Client: The target is YobS, an uncharacterized HTH-type transcriptional regulator from Bacillus subtilis.

Target sequence: MSPRIGLTQKMIVDAAAEIADQEGVNGVSLAALSKKMNVRPPSLYNHINGLQAIRAELAVRGLTKLFDQMADSVTERKGDSAMLSLAHAYVDFAIENPGYYEAALLKVHDKRTEIVSDQIVCLVTKLLIENGYASEKTAIHATRGLRSLLHGFTVLIAKEAFEREEDILESLSFSIRTFLSGLLINNKNIM

Starting binder: GLEEVLAELRTFRARVAAAERAKAENAGDEEAVRNAEEDIEDYRGTVEYLYGEKAEEIEEIRRNQ

Consultant: All structures and binding outcomes here are computed predictions, not measurements.

Client: The first step makes D42E and T46V in the binder. D42 rests against target L30, and T46 against target P41 and P42. What happens?

Consultant: Predicted affinity is about the same, so the starting binder remains the parent sequence. The longer E42 keeps L30 and hydrogen-bonds to target Y45 and the L51 backbone. V46 keeps only P42, and binder N35 loses target Q52, so gains and losses may cancel.

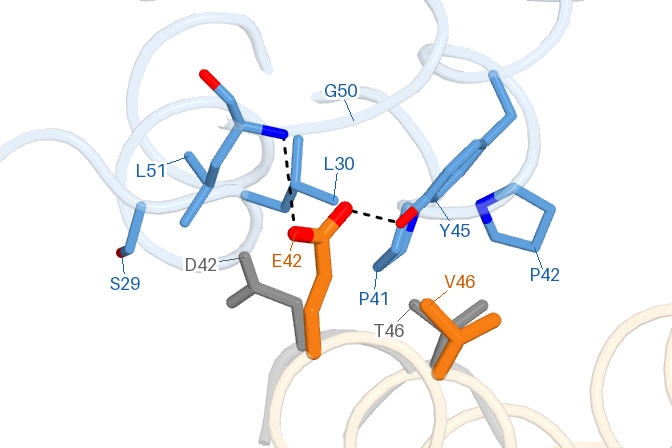
D42E and T46V near target L30, P42, Y45 and L51, with old side chains gray, new ones orange and target residues blue. These views use one predicted model apiece and draw its polar contacts as dashes; only those that persist from model to model count as bonds in the text.

Client: What about K23R, which starts without a steady target contact, and D42N, beside target L30?

Consultant: The pair comes out slightly behind in the prediction and is dropped. R23 stays unengaged, N42 still meets L30, and binder T46 loses target P41. Removing the negative charge may cost a little, though neither mutation is isolated.

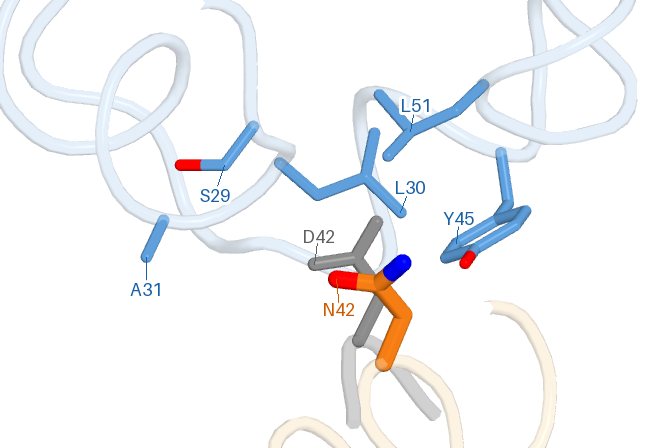
D42N beside target L30, Y45 and L51.

Client: And Y43W with T46M? Y43 lies against target Y45, and T46 against target P41 and P42.

Consultant: This binder is far less likely to bind, by the model, and is set aside. No reliable bound arrangement emerges. Both side chains grow, so they may crowd a closely fitting patch.

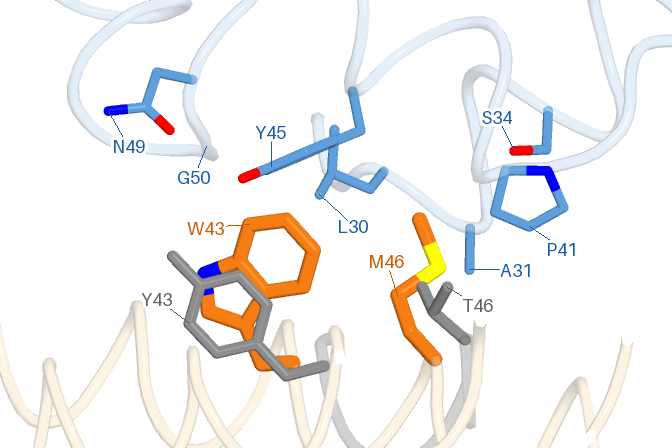
Y43W and T46M near target L30, P41 and Y45.

Client: Next come E4R and T46V. E4 has no stable partner, while T46 touches those target prolines.

Consultant: Predicted affinity is higher, and this becomes the parent sequence. V46 sits against target P42, where replacing a hydroxyl with a methyl plausibly suits the nonpolar ring. R4 lies near target R40, a like charge that offers no obvious benefit. Since T46V brings no net gain alongside D42E, the credit remains unclear.

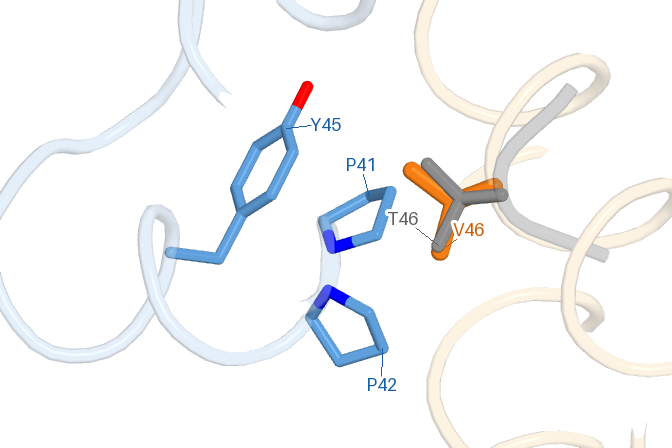
T46V beside target P41, P42 and Y45.

Client: How do E31Y, G45A and Y49W fare? In this parent, E31 hydrogen-bonds to target H109, G45 has no lasting contact, and Y49 covers target R40, P41 and P42.

Consultant: They are predicted to be tolerated, without displacing the parent sequence. Y31 meets H109 and bonds to its backbone, A45 grazes target L30, and W49 covers the same patch as tyrosine. Binder E53 loses its salt bridge to target R40, perhaps offsetting the gains.

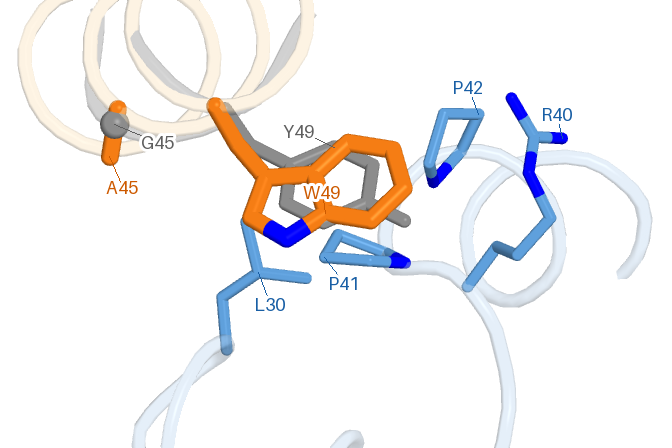
Y49W and G45A near target L30, R40, P41 and P42.

Client: Suppose G45A and Y49W come instead with D42N, at the contact with target L30?

Consultant: The prediction is about level, and the parent sequence stays. N42 reaches target L51 as well as L30, A45 finds no steady partner, and W49 keeps the tyrosine's contacts. Extra contacts need not raise predicted affinity.

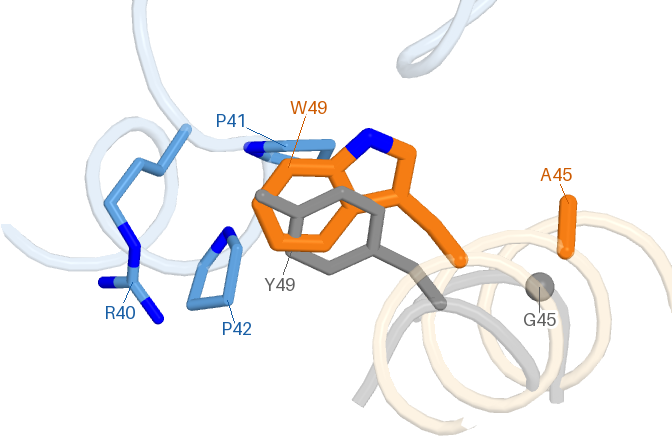
Y49W and G45A with target R40, P41 and P42.

Client: What of Y43F and Y49W? Those tyrosines touch target Y45 and the target's R40 to P42 stretch, respectively.

Consultant: Predicted affinity hardly moves, so neither is adopted here. Both new rings keep the same partners, suggesting that the hydroxyl of binder Y43 is dispensable.

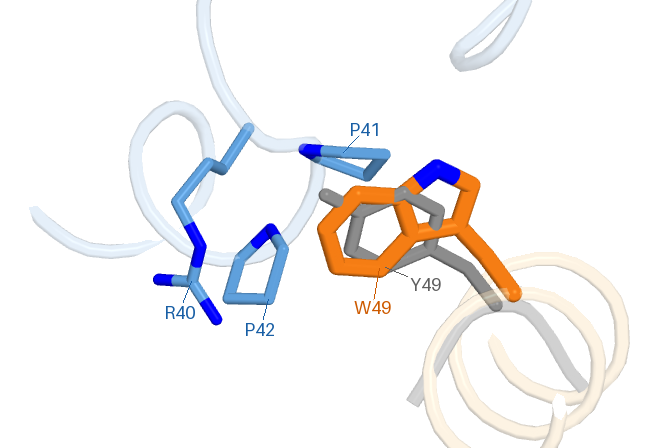
Y49W beside target R40, P41 and P42.

Client: Then E8W and Y49D. E8 forms a salt bridge with target R40 and touches P42, while Y49 spans target R40 to P42.

Consultant: They are predicted to be severely damaging and are discarded. The model cannot place the binder with confidence. Losing both a charge pair and an aromatic cover probably undermines this patch, though either mutation could dominate.

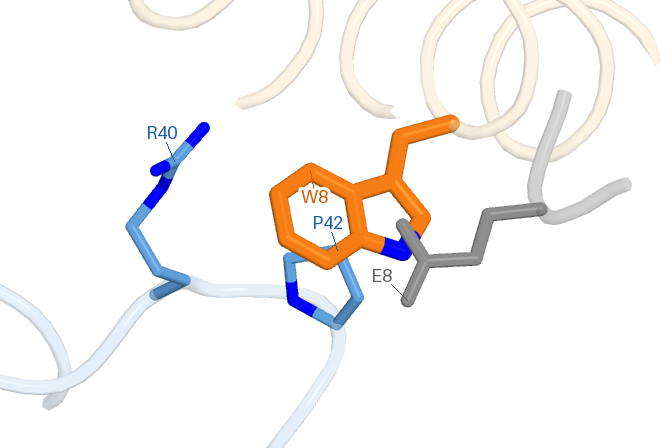
E8W near target R40 and P42.

Client: How about D42E with Y43F, where the old residues contact target L30 and Y45, respectively?

Consultant: This pair comes out ahead in the prediction and joins the parent sequence. E42 touches target S29, L30 and L51 and hydrogen-bonds to the L30 backbone. F43 holds Y45, and binder E38 gains target L51. Glutamate's extra reach may help, but each mutation also appears in a neutral step, so the combination seems to matter.

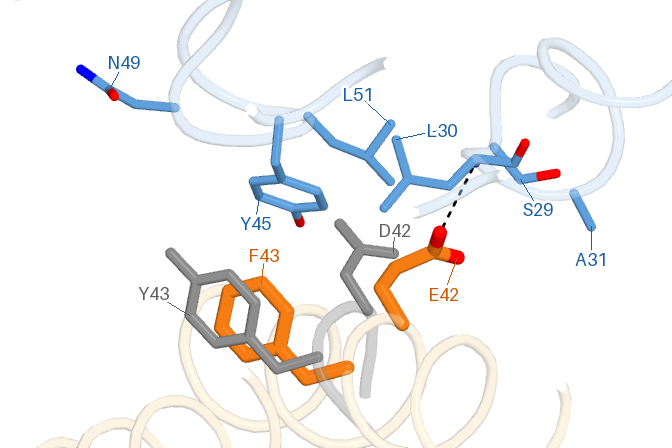
D42E and Y43F among target S29, L30, Y45 and L51.

Client: Now E31Y, D39L and Y49W. E31 only brushes target K107 and H109, D39 has no steady partner, and Y49 still covers target R40 to P42.

Consultant: Together they are predicted to be advantageous, giving a new parent sequence. Y31 hydrogen-bonds to target Q52 and leans on H109, L39 skims target N49 and G50, and W49 keeps its patch. Binder R15 and E42 gain hydrogen bonds to target Y45, though E42 loses its bond to L30. E31Y and Y49W bring no gain with G45A, so the nonpolar L39 may contribute, although its light contacts hardly explain how.

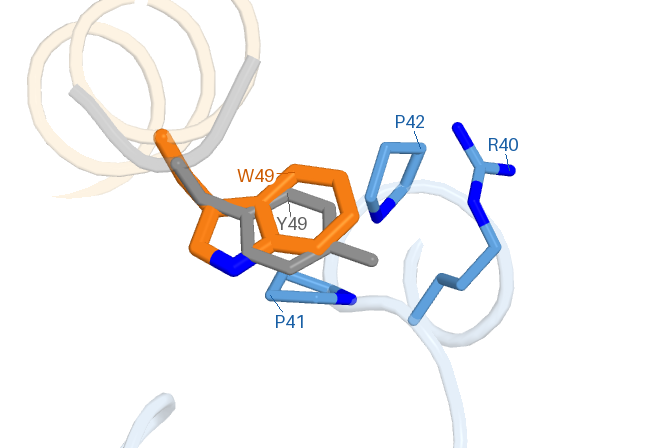
Y49W against target R40, P41 and P42.

Client: What do A22V, A32V and E41R do? None of the old residues consistently touches the target.

Consultant: By the model, binding is about as likely, and the parent sequence stands. The replacements also stay off the target. Hydrogen bonds from binder R15 to target Y45 and binder Y31 to target Q52 disappear, suggesting that neither is essential.

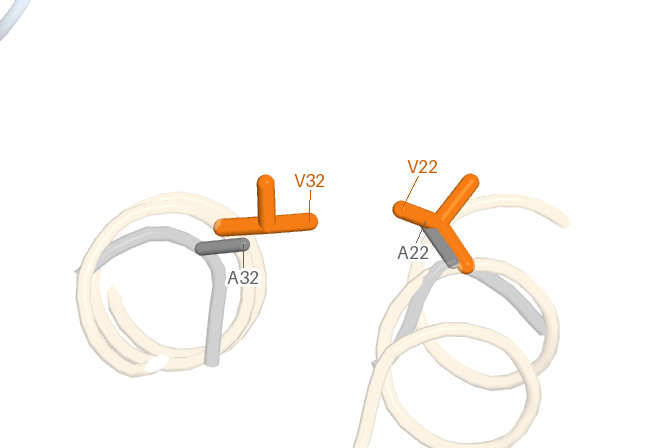
A22V and A32V, with no target residue close enough to draw.

Client: And Y31E with R34A? Y31 engages target Q52 and H109, while R34 has no regular partner.

Consultant: They are predicted to be tolerated but are not carried forward. E31 touches and hydrogen-bonds to H109, while binder N35 and E38 pick up bonds to Q52, possibly compensating for the tyrosine.

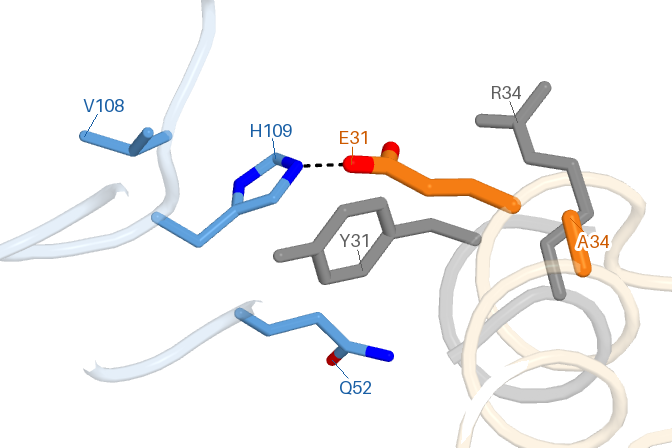
Y31E and R34A near target Q52, V108 and H109.

Client: What if Y31N alters that same contact, and E38V replaces the residue salt-bridged to target R55?

Consultant: Predicted affinity is much lower, so the parent sequence is retained. N31 has no stable contact, and V38 merely grazes target Q52. Valine cannot pair with arginine's charge, and asparagine may be too short to reach H109, so this end probably loses its hold.

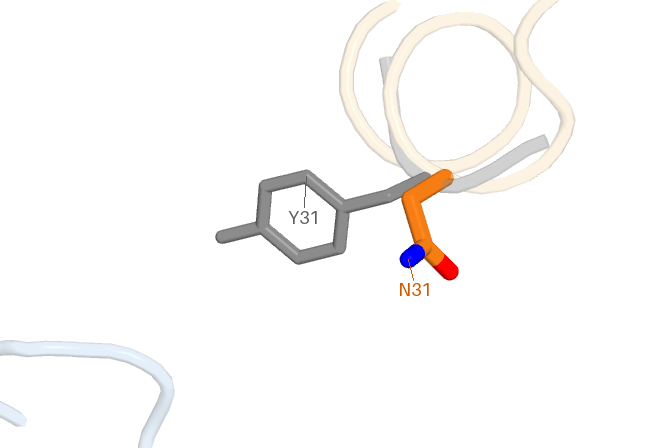
Y31N, with the old binder overlaid on the new pose and no target residue close enough to draw.

Client: Consider A22V, E30R and G45A. Only G45 reaches the target, lightly, at L30.

Consultant: The prediction is essentially unchanged, and the parent sequence stays. V22 and R30 remain unengaged, and A45 still just brushes L30, so a methyl seems to fit without adding much. Binder Y31 gains hydrogen bonds to target H109, while binder R15 loses its bond to target Y45.

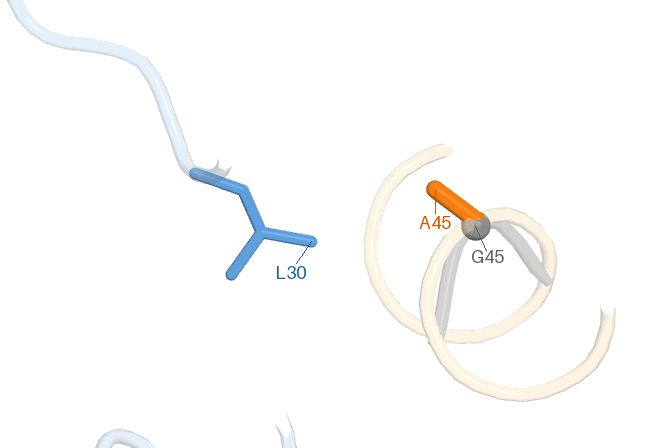
G45A beside target L30.

Client: What about A27P, Y31E and G52V? A27, in a loop, and G52, in the second helix, lack steady contacts, while Y31 meets target Q52 and H109.

Consultant: They come out far behind in the prediction, with no dependable placement, and are dropped. Y31E is tolerated alongside R34A, so suspicion falls on proline restricting the loop or valine crowding the binder's own fold.

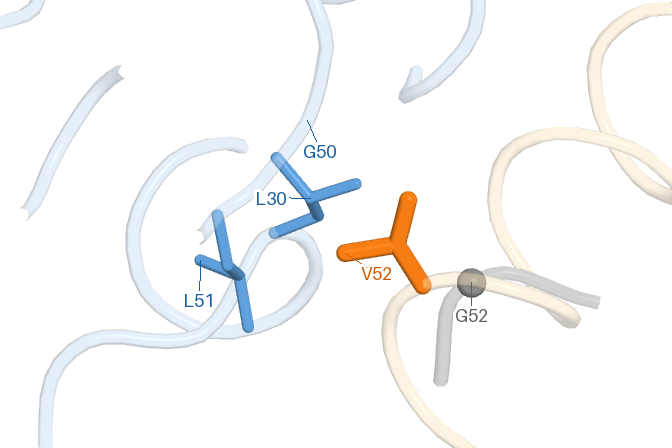
G52V with target L30, G50 and L51, the old binder overlaid on the new pose.

Client: Which design is best overall?

Consultant: The one carrying E4R, E31Y, D39L, D42E, Y43F, T46V and Y49W. It comes out far ahead of the start in the prediction, with a moderately confident interface.

Its sequence: GLERVLAELRTFRARVAAAERAKAENAGDEYAVRNAEELIEEFRGVVEWLYGEKAEEIEEIRRNQ

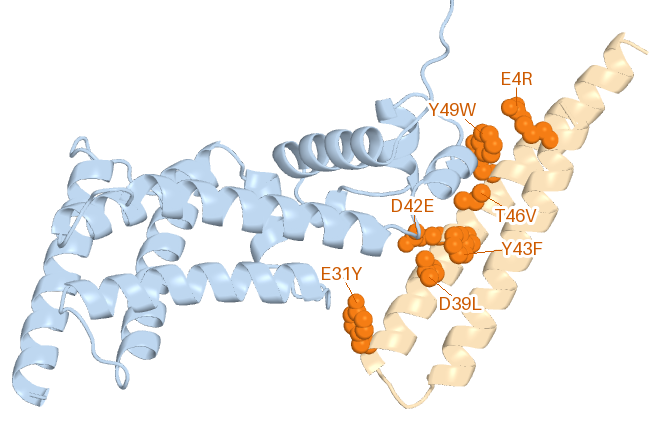
The whole final complex, with the target pale blue, the binder pale orange and side chains that differ from the start as orange spheres.

Client: So what does this target want from a binder?

Consultant: The predictions favor nonpolar cover over target L30, P41, P42 and Y45, supplied by aromatic rings at binder positions 12, 43 and 49, a compact valine at 46 and leucine at 50. Around it they favor acids: binder E8 and E53 facing target R40, E38 facing target R55, and E42 reaching target Y45 and the L51 backbone. Binder position 31 can engage target H109 with tyrosine or glutamate.

The predicted large losses all come from combined mutations. They argue against enlarging binder positions 43 and 46 together, removing the acid at 8 with the ring at 49, stripping the contacts at 31 and 38, and pairing proline at 27 with valine at 52.